# Building a two-helix binder around an exposed phenylalanine

The feature to notice first on this target is a phenylalanine on a helix, offered to the binder as a broad aromatic surface. Around it lie acidic side chains, a methionine and exposed stretches of backbone. The target is a TIGR02646 family protein from bacteria, and the sequence shown may be one domain of it. The binder is a small protein whose two helices both reach the site.

Everything here, structures and outcomes alike, is computed; nothing has been measured in an assay.

Target sequence: MKKIDKKEEPAFYSKCIKQRKPTQWDDIAPIRADLRAHIWEEQKRCCAYTEVLLNLNKDNFHIDHYKTQNLYPQLTFDYSNLLVSCNSEKYGAKHKDKLIKGRKEYENLINPVEESPSEYMEFTFTGHVEAVNSCRKGKETIRLFNLNEKSLVERRKTALSCFNMEGFTEEDLVQFVGEFETMIRQLYHSMQ

Starting binder sequence: MSRRNKTRAQRREEERKAEETREAAADLREHILANGGDEDDPEYRRLKRRVRDAYREYKEARAQ

The two are predicted to dock like this:
């Protein structure tokens, strides 16, 4: 999970909100595909929470409300609350949405737009993620997004298979693996 | 010598080699997910060689 630099909202989104004055998410359905693609590029084509690679042609991701519409209806159209996440039921946004029952649970959930996730979580050479100094925010973020789910851990481990085989530079390794940039950079530097 | 003087043809070749390297890496990872990384498996060895060779060609194209 890495910090997301939310740029200024795209003009087509601002125009849609100003002109349509939407009251529910479905009111922006005509522009939702363009918005999803814009946020996907903003996030370097990776999931906000798991950093898995997202494929537009496979339609394997969605716009997530970081703060859910049910708990924060006033944030439904707030651009800084809109991220893209993989469609997995086992981890990421859909796992978070099943577990969050109240607003207080966000107090210990990392917001990748507002803070640097590497302050609270670090990766291991086994493909796992751990809370820095066992901090509560790291632990709760790992639990709510299920960041140590078995298949996700295995996927991160395969990304590490390239470190010692081919003599990749750090930048080339990030480029050609195409996902898990935070883990790759952190572990690459730990080996130097 | 300036790297910024690459021709359009050289830039297209570099990008082609980058795409081949991404595809080779993706295929190797899919194999590991499905079958594991067994050094005695000829297909695993073949996929590793493909990544190595594609990356070497990419570096050569980039260095033009």
């Amino acid at each position: 999970m890495k910090k997301i630099d939310k740029k200024e909202e795209p003009a087509f989104y601002s125009k849609c909100i100003k002109q349509r004055k939407p009251t529910q998410w479905d009111d922006i359905a005509p522009i939702r595909a363009d918005l999803r693609a814009h946020i996907w590029e903003e996030q370097k084509r990776c999931c906000a929470y798991t950093e898995v690679l997202l494929n537009l042609n496979k339609d394997n991701f969605h716009i997530d409300h970081y703060k859910t519409q049910n708990l924060y209806p006033q944030l439904t159209f707030d651009y800084s609350n809109l991220l893209v996440s993989c469609n997995s039921e086992k981890y990421g946004a859909k796992h978070k949405d099943k577990l969050i029952k109240g607003r207080k649970e966000y107090e210990n959930l990392i917001n990748p737009v507002e803070e640097s996730p590497s302050e609270y979580m670090e990766f291991t050479f086994t493909g796992h993620v751990e809370a820095v100094n066992s901090c509560r925010k790291g632990k709760e973020t790992i639990r709510l997004f299920n960041l140590n789910e078995k298949s996700l851990v295995e996927r991160r481990k395969t990304a590490l298979s390239c470190f010692n085989m081919e003599g990749f530079t750090e930048e080339d390794l990030v480029q050609f693996v195409g996902e898990f940039e935070t883990m790759i950079r952190q572990l690459y530097h730990s080996m130097q | 010598m300036s790297r910024r003087n690459k021709t359009r043809a050289q830039r297209r070749e570099e990008e082609r080699k980058a795409e081949e390297t991404r595809e080779a890496a993706a295929d190797l990872r899919e194999h590991i997910l499905a079958n594991g990384g067994d050094e005695d498996d000829p297909e695993y060895r073949r996929l590793k060689r493909r990544v190595r060779d594609a990356y070497r060609e990419y570096k050569e194209a980039r260095a033009q």

The phenylalanine is the target's Phe176. In the starting model, the binder's Ala18, Thr21 and Arg22 on helix 1 and Tyr55 and Tyr58 on helix 2 all lie against it. Farther along helix 1, Arg29 pairs with the target's Glu179, while Ile32 and Leu33 meet Thr158. On helix 2, Arg62 and Tyr55 both reach the target's Asp172. Each variant below is compared with the reference, meaning the best design so far.

## Ala18Met

Relative to the reference, Ala18Met makes the predicted interaction with the target much weaker. Position 18 is on helix 1, and both alanine and methionine touch the target's Phe176. Elsewhere, Arg29 loses its hydrogen bond to Thr158, and Lys48 loses Met165. A likely reason is size: the longer side chain may crowd a close approach. The reference stays as it was.

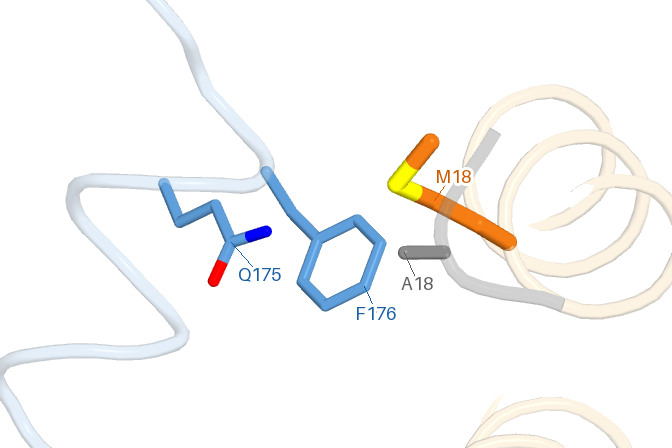
Close-up of Ala18Met near the target's Gln175 and Phe176, with the old side chain gray, the new one orange and the target's residues blue. Here and below, any dashes link polar atoms that lie close in one sampled model; the description keeps to bonds found in a majority of the models.

## Arg22Phe

Predicted binding of the target by this binder improves plainly after Arg22Phe. Also on helix 1, Arg22 rests its side chain on the target's Phe176, and the new phenylalanine does the same. An aromatic ring probably suits that greasy surface better than a charged chain. Arg29 also gains a hydrogen bond to the backbone of the target's Val177, while Tyr55 loses one to the backbone of Thr169. Phe22 is carried forward.

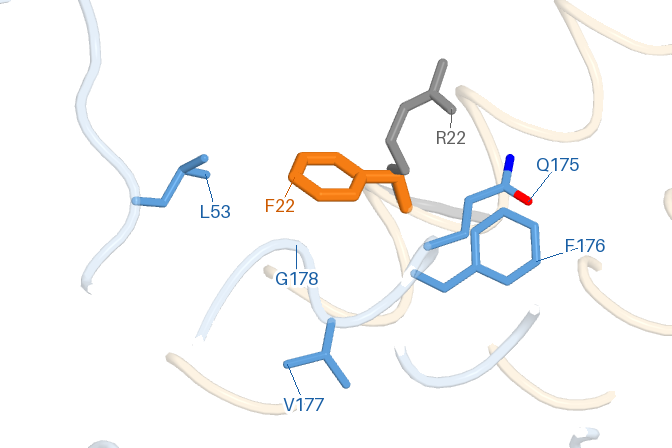
Close-up of Arg22Phe with the target's Leu53, Gln175, Phe176, Val177 and Gly178.

## Leu33Val with Tyr55Ile

I'd call Leu33Val with Tyr55Ile a clear loser for binding the target, by prediction. In the reference, Leu33 on helix 1 touches the target's Glu154 and Thr158. Tyr55 on helix 2 covers Phe168, Asp172 and Phe176 and hydrogen-bonds to Asp172. Isoleucine cannot make that hydrogen bond, which may contribute, but the new side chains are not reliably placed and the pair is not separated here. The reference keeps Leu33 and Tyr55.

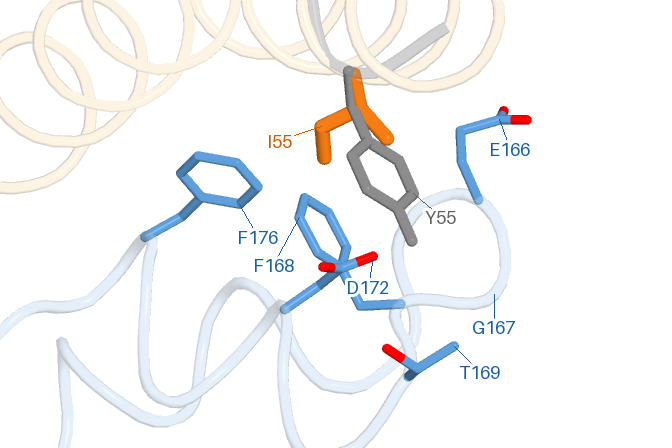
Close-up of Tyr55Ile, laid onto the earlier design's pose, near the target's Phe168, Asp172 and Phe176.

## Lys48His

Scored Lys48His. Verdict: a large predicted loss. Lys48, on helix 2, lies along the target's Met165; histidine makes only marginal contact with it. At the same time Arg29, on the other helix, loses its hydrogen bonds to Thr158 and to the backbone of Arg155. Those losses may account for the drop, though the contacts do not show why a change at 48 should cause them. The reference is unchanged.

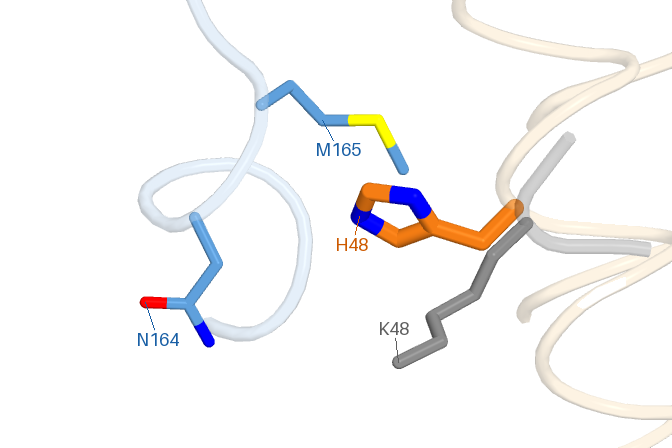
Close-up of Lys48His with the target's Asn164 and Met165.

## Leu33Phe with Arg62Met

Relative to the reference, Leu33Phe with Arg62Met makes the interaction much weaker, again as a prediction. Phe33 keeps the target's Glu154 but loses Thr158. On helix 2, Met62 finds no stable partner where Arg62 had a salt bridge with Asp172. Arg29 also loses hydrogen bonds to Thr158 and the backbone of Arg155. Methionine has no charge to offer an aspartate, a plausible part of the cost, but the two substitutions cannot be told apart. Neither is kept.

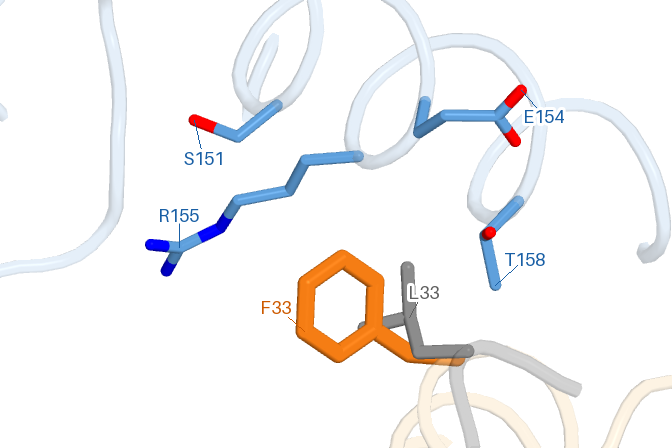
Close-up of Leu33Phe with the target's Ser151, Glu154, Arg155 and Thr158.

## Leu33Lys with Tyr55Phe

Predicted binding of the target by this binder deteriorates badly after Leu33Lys with Tyr55Phe. The reference has Leu33 against the target's Glu154 and Thr158, and Tyr55 bonded to Asp172. Phenylalanine keeps the ring of tyrosine but lacks the hydroxyl, so it cannot hydrogen-bond to the aspartate. That may matter, yet Lys33 changes too, and the model places neither new side chain with confidence. The reference stands.

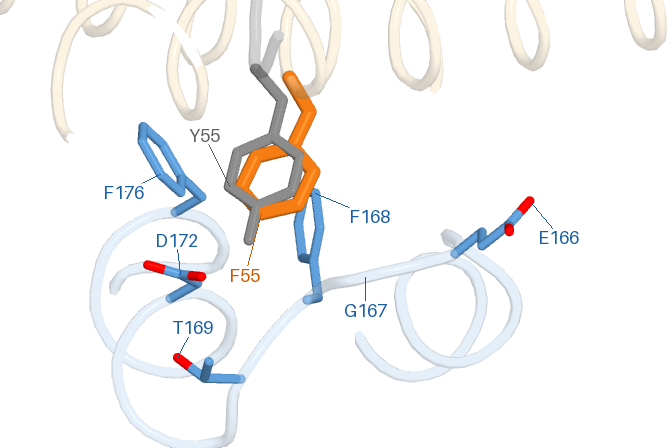
Close-up of Tyr55Phe with the target's Phe168, Asp172 and Phe176.

## Ala26Gln with Tyr55His

I'd call Ala26Gln with Tyr55His a winner for binding the target, a plain predicted gain. Ala26, on helix 1, has no steady contact; Gln26 hydrogen-bonds to the backbone of the target's Phe176 and Val177. His55 retains tyrosine's contacts with Phe168, Asp172 and Phe176, including the hydrogen bond to Asp172. The gain comes despite losing the Arg62 salt bridge with Asp172 and Ala18's contact with Phe176. New polar contacts from Gln26 are a reasonable explanation, but the share due to each substitution is unknown. Both are carried forward.

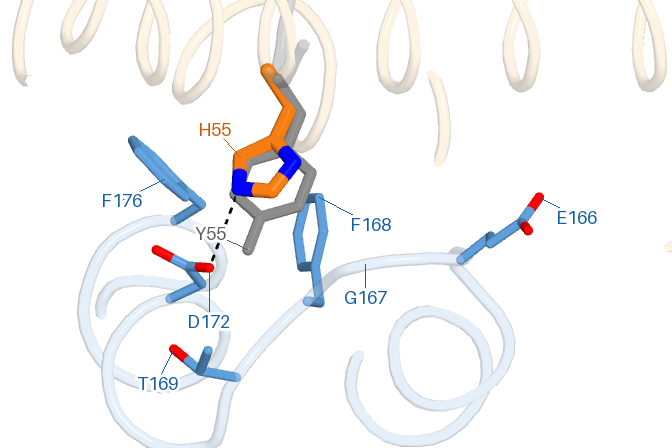
Close-up of Tyr55His with the target's Phe168, Asp172 and Phe176.

## Lys48Ala

Scored Lys48Ala. Verdict: neutral, as far as the prediction can tell. Alanine is too short to do more than graze the target's Met165, which Lys48 covers in the reference. Losing that contact therefore seems affordable, and it is unlikely to be what makes histidine costly here. The reference keeps Lys48.

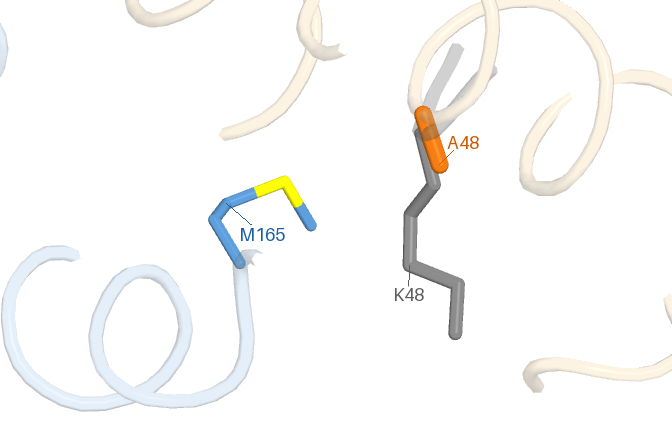
Close-up of Lys48Ala with the target's Met165.

## Leu33Val

Relative to the reference, Leu33Val makes the predicted interaction weaker, a plain loss. Now tested alone, valine still touches the target's Thr158 but no longer Glu154. Nearby, Arg29 gives up its packing against Thr158 and Glu179, and Ile32 leaves Thr158. Tyr58 gains a hydrogen bond to Gln175, which does not make up the difference. The disturbed surroundings of Arg29 may be the real cost. Leu33 remains.

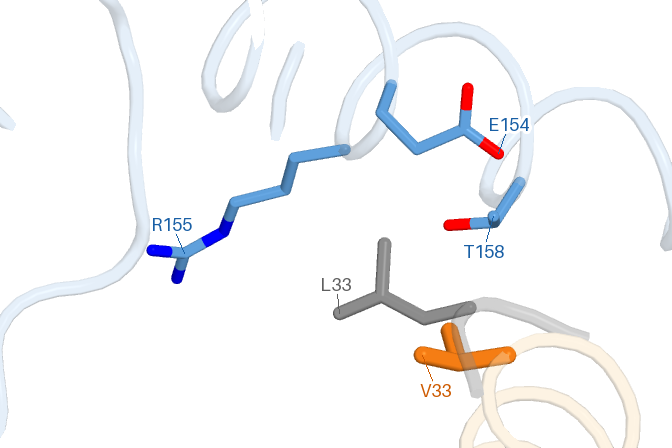
Close-up of Leu33Val with the target's Glu154, Arg155 and Thr158.

## Ala25Arg

Predicted binding of the target by this binder deteriorates sharply after Ala25Arg. Ala25 sits on helix 1 directly against the target's Phe176. Arginine is long and charged, and probably does not fit where a small, nonpolar side chain lies so close to an aromatic ring. The model offers no dependable position for it. Ala25 stays.

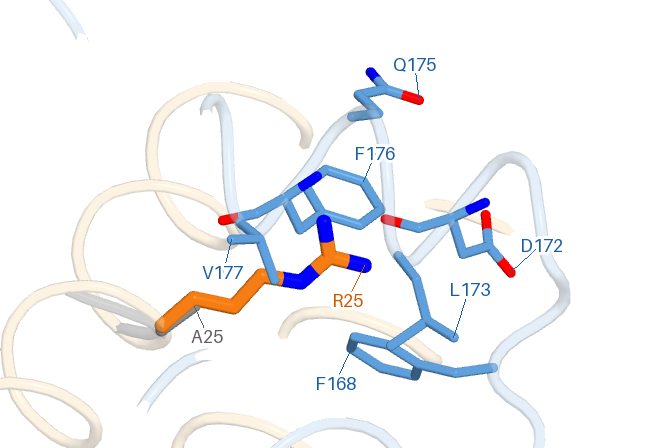
Close-up of Ala25Arg, laid onto the earlier design's pose, near the target's Phe168, Asp172, Gln175 and Phe176.

## Ile32Leu with Lys48Asn

I'd call Ile32Leu with Lys48Asn a heavy loser for binding the target, on the computed evidence. Ile32, on helix 1, rests on the target's Thr158, and Lys48 on Met165. Leucine is the same size as isoleucine but differently branched, so its fit may differ. Asparagine is shorter than lysine and uncharged. Neither new contact is modelled reliably, and the pair leaves the blame undivided. The reference is unchanged.

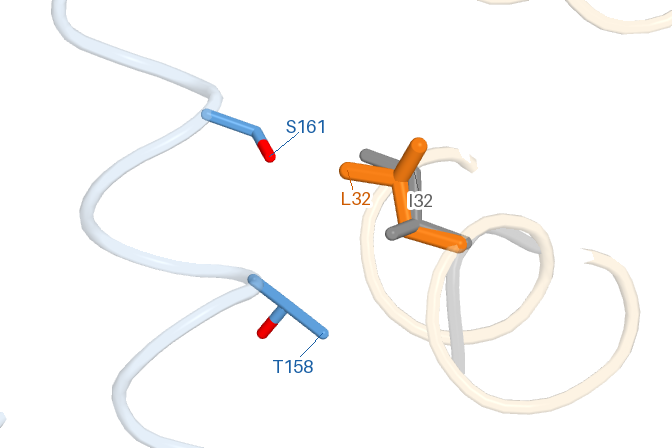
Close-up of Ile32Leu, laid onto the earlier design's pose, near the target's Thr158 and Ser161.

## Ile32Phe

Scored Ile32Phe. Verdict: a large predicted loss. This time position 32 changes alone. Isoleucine makes a compact contact with the target's Thr158; phenylalanine is bulkier and has no trustworthy placement. The likeliest reading is that the space beside Thr158 is too small for a ring. Ile32 stays.

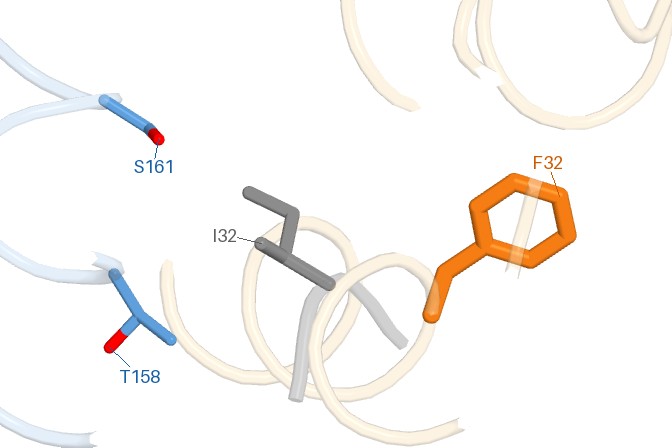
Close-up of Ile32Phe, laid onto the earlier design's pose, near the target's Thr158 and Ser161.

## Tyr58Val

Relative to the reference, Tyr58Val makes the interaction much weaker, by prediction. Tyr58, on helix 2, lays its ring against the target's Phe176. Valine is smaller and not aromatic, so it probably covers less of that surface, and its modelled position is uncertain. Tyr58 is retained.

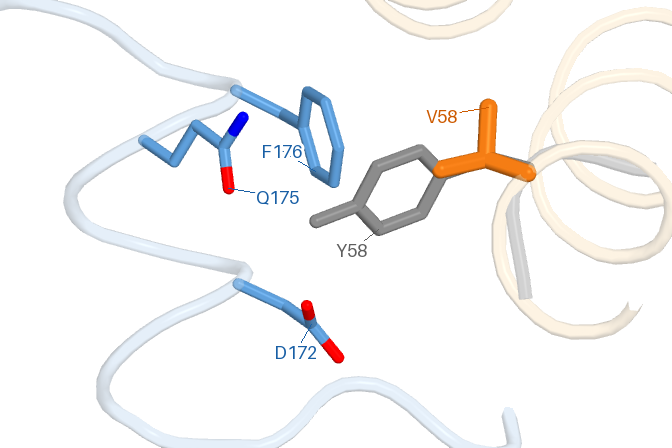
Close-up of Tyr58Val, laid onto the earlier design's pose, near the target's Asp172, Gln175 and Phe176.

## Arg12Ala

Predicted binding of the target by this binder remains comparable after Arg12Ala. Arg12 is near the start of helix 1 and makes no lasting contact with the target, nor does alanine. With nothing gained or lost at the interface, a flat result is unsurprising. The reference keeps Arg12.

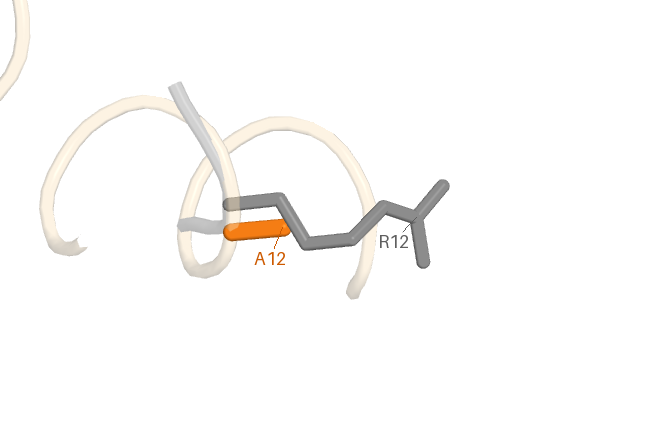
Close-up of Arg12Ala, with no target residue close enough to be drawn.

## Leu33Gly

I'd call Leu33Gly neutral for binding the target, as predicted. Glycine has no side chain to replace leucine's contacts with the target's Glu154 and Thr158, and Ile32 shifts from Thr158 to Ser161. So leucine's own contacts do not look essential. The contacts leave it unclear why glycine is tolerated better than valine. Leu33 remains in the reference.

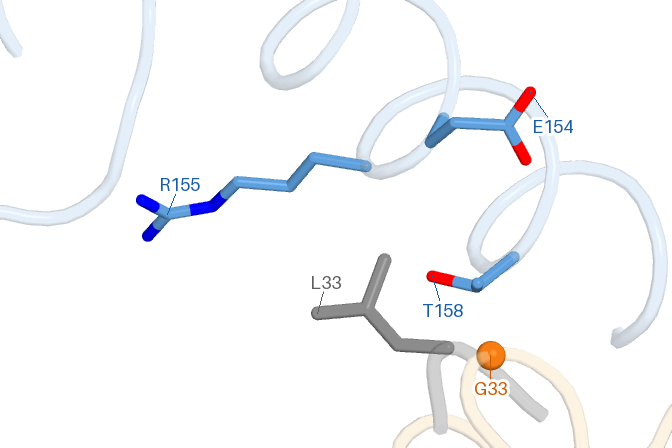
Close-up of Leu33Gly with the target's Glu154, Arg155 and Thr158.

## Arg52Leu

Scored Arg52Leu. Verdict: neutral in the prediction. On helix 2, Arg52 only skims the target's Met165, whereas leucine settles against it. This added greasy contact brings no visible benefit, perhaps because it lies at the edge of the site. Arg52 stays.

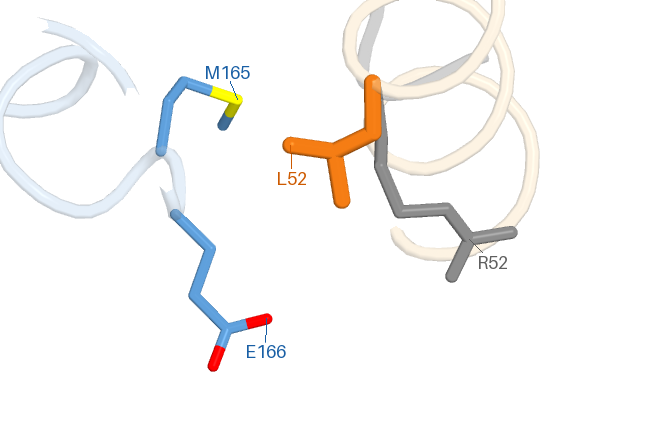
Close-up of Arg52Leu with the target's Met165 and Glu166.

## Leu28Asp

Relative to the reference, Leu28Asp makes the predicted interaction much weaker. Leu28, on helix 1, has only a slight contact with the target's Met165, so that contact alone hardly explains the size of the loss. Swapping a greasy side chain for a charged one may instead upset the binder itself, but this is a guess. The aspartate has no reliable placement, and Leu28 is kept.

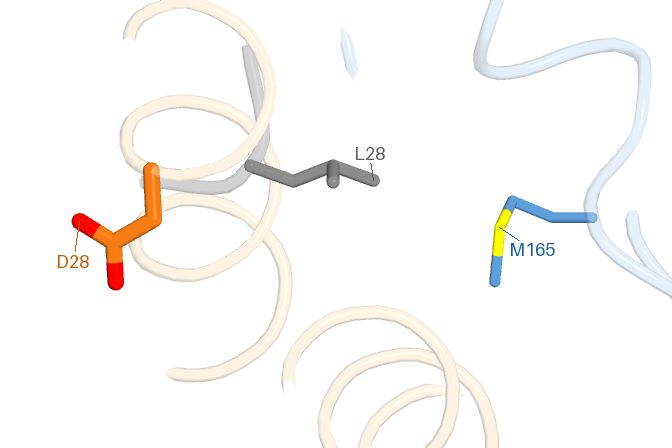
Close-up of Leu28Asp, laid onto the earlier design's pose, near the target's Met165.

## Thr21Val with Leu33Gln

Predicted binding of the target by this binder deteriorates greatly after Thr21Val with Leu33Gln. Thr21, on helix 1, touches the target's Phe176; Leu33 touches Glu154 and Thr158. Valine is close to threonine in size but lacks its hydroxyl, and glutamine is polar where leucine is not. Neither is confidently placed, and the contacts do not say which one does the harm. The reference is unchanged.

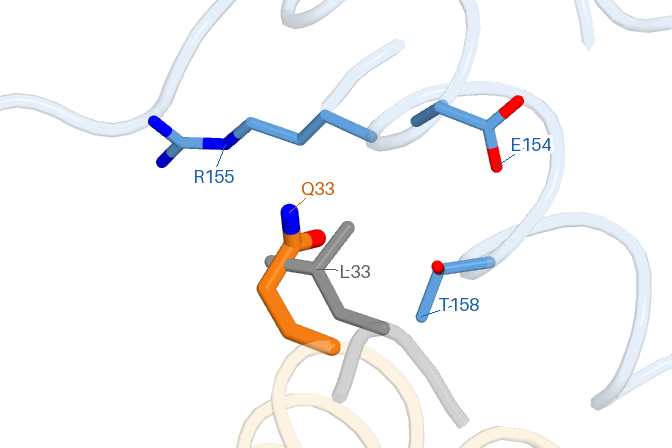
Close-up of Leu33Gln with the target's Glu154, Arg155 and Thr158.

## The best design

The overall best carries Arg22Phe, Ala26Gln and Tyr55His. It is predicted to bind far better than the starting design, with a confidently modelled interface.

Final binder sequence: MSRRNKTRAQRREEERKAEETFEAAQDLREHILANGGDEDDPEYRRLKRRVRDAHREYKEARAQ

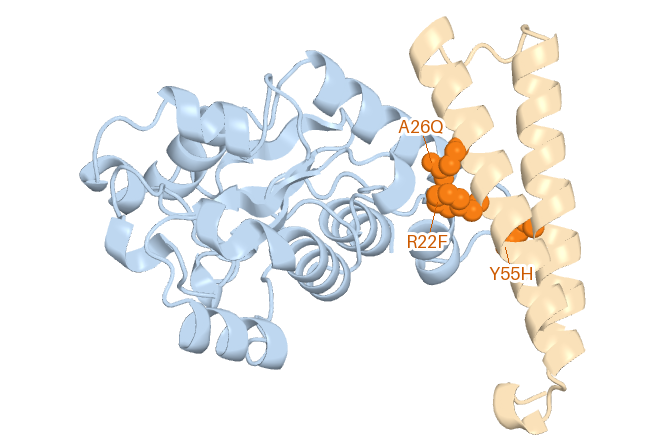
The whole final complex, with the target pale blue, the binder pale orange and the side chains that differ from the start as orange spheres.

## What this target wants from a binder

The predictions favor building around the target's Phe176. They favor an aromatic side chain at binder position 22 and tyrosine over valine at 58, with small alanines at 18 and 25, where methionine and arginine respectively cost a great deal.

Beside this surface, polar groups help. Gln26 can reach the backbone of Phe176 and Val177, and His55 can keep both ring contacts and a hydrogen bond to Asp172. These two arrive together, so their credit is shared. Isoleucine and phenylalanine at 55 do badly, but only alongside changes at 33.

Arg29 is never varied, yet it joins Glu179, Thr158 and nearby backbone, and several losing variants disturb its contacts. Keeping it is the cautious choice. At 32, isoleucine is favored over phenylalanine; leucine remains unresolved, having been tried only with Lys48Asn.

Other positions are less simple. At 33, glycine is tolerated and valine is not. At 48, alanine is tolerated and histidine, tried in an earlier reference, is not. Extra contact with Met165 from position 52 earns nothing. Finally, avoid a charge at 28: a residue that hardly meets the target can still matter to the prediction.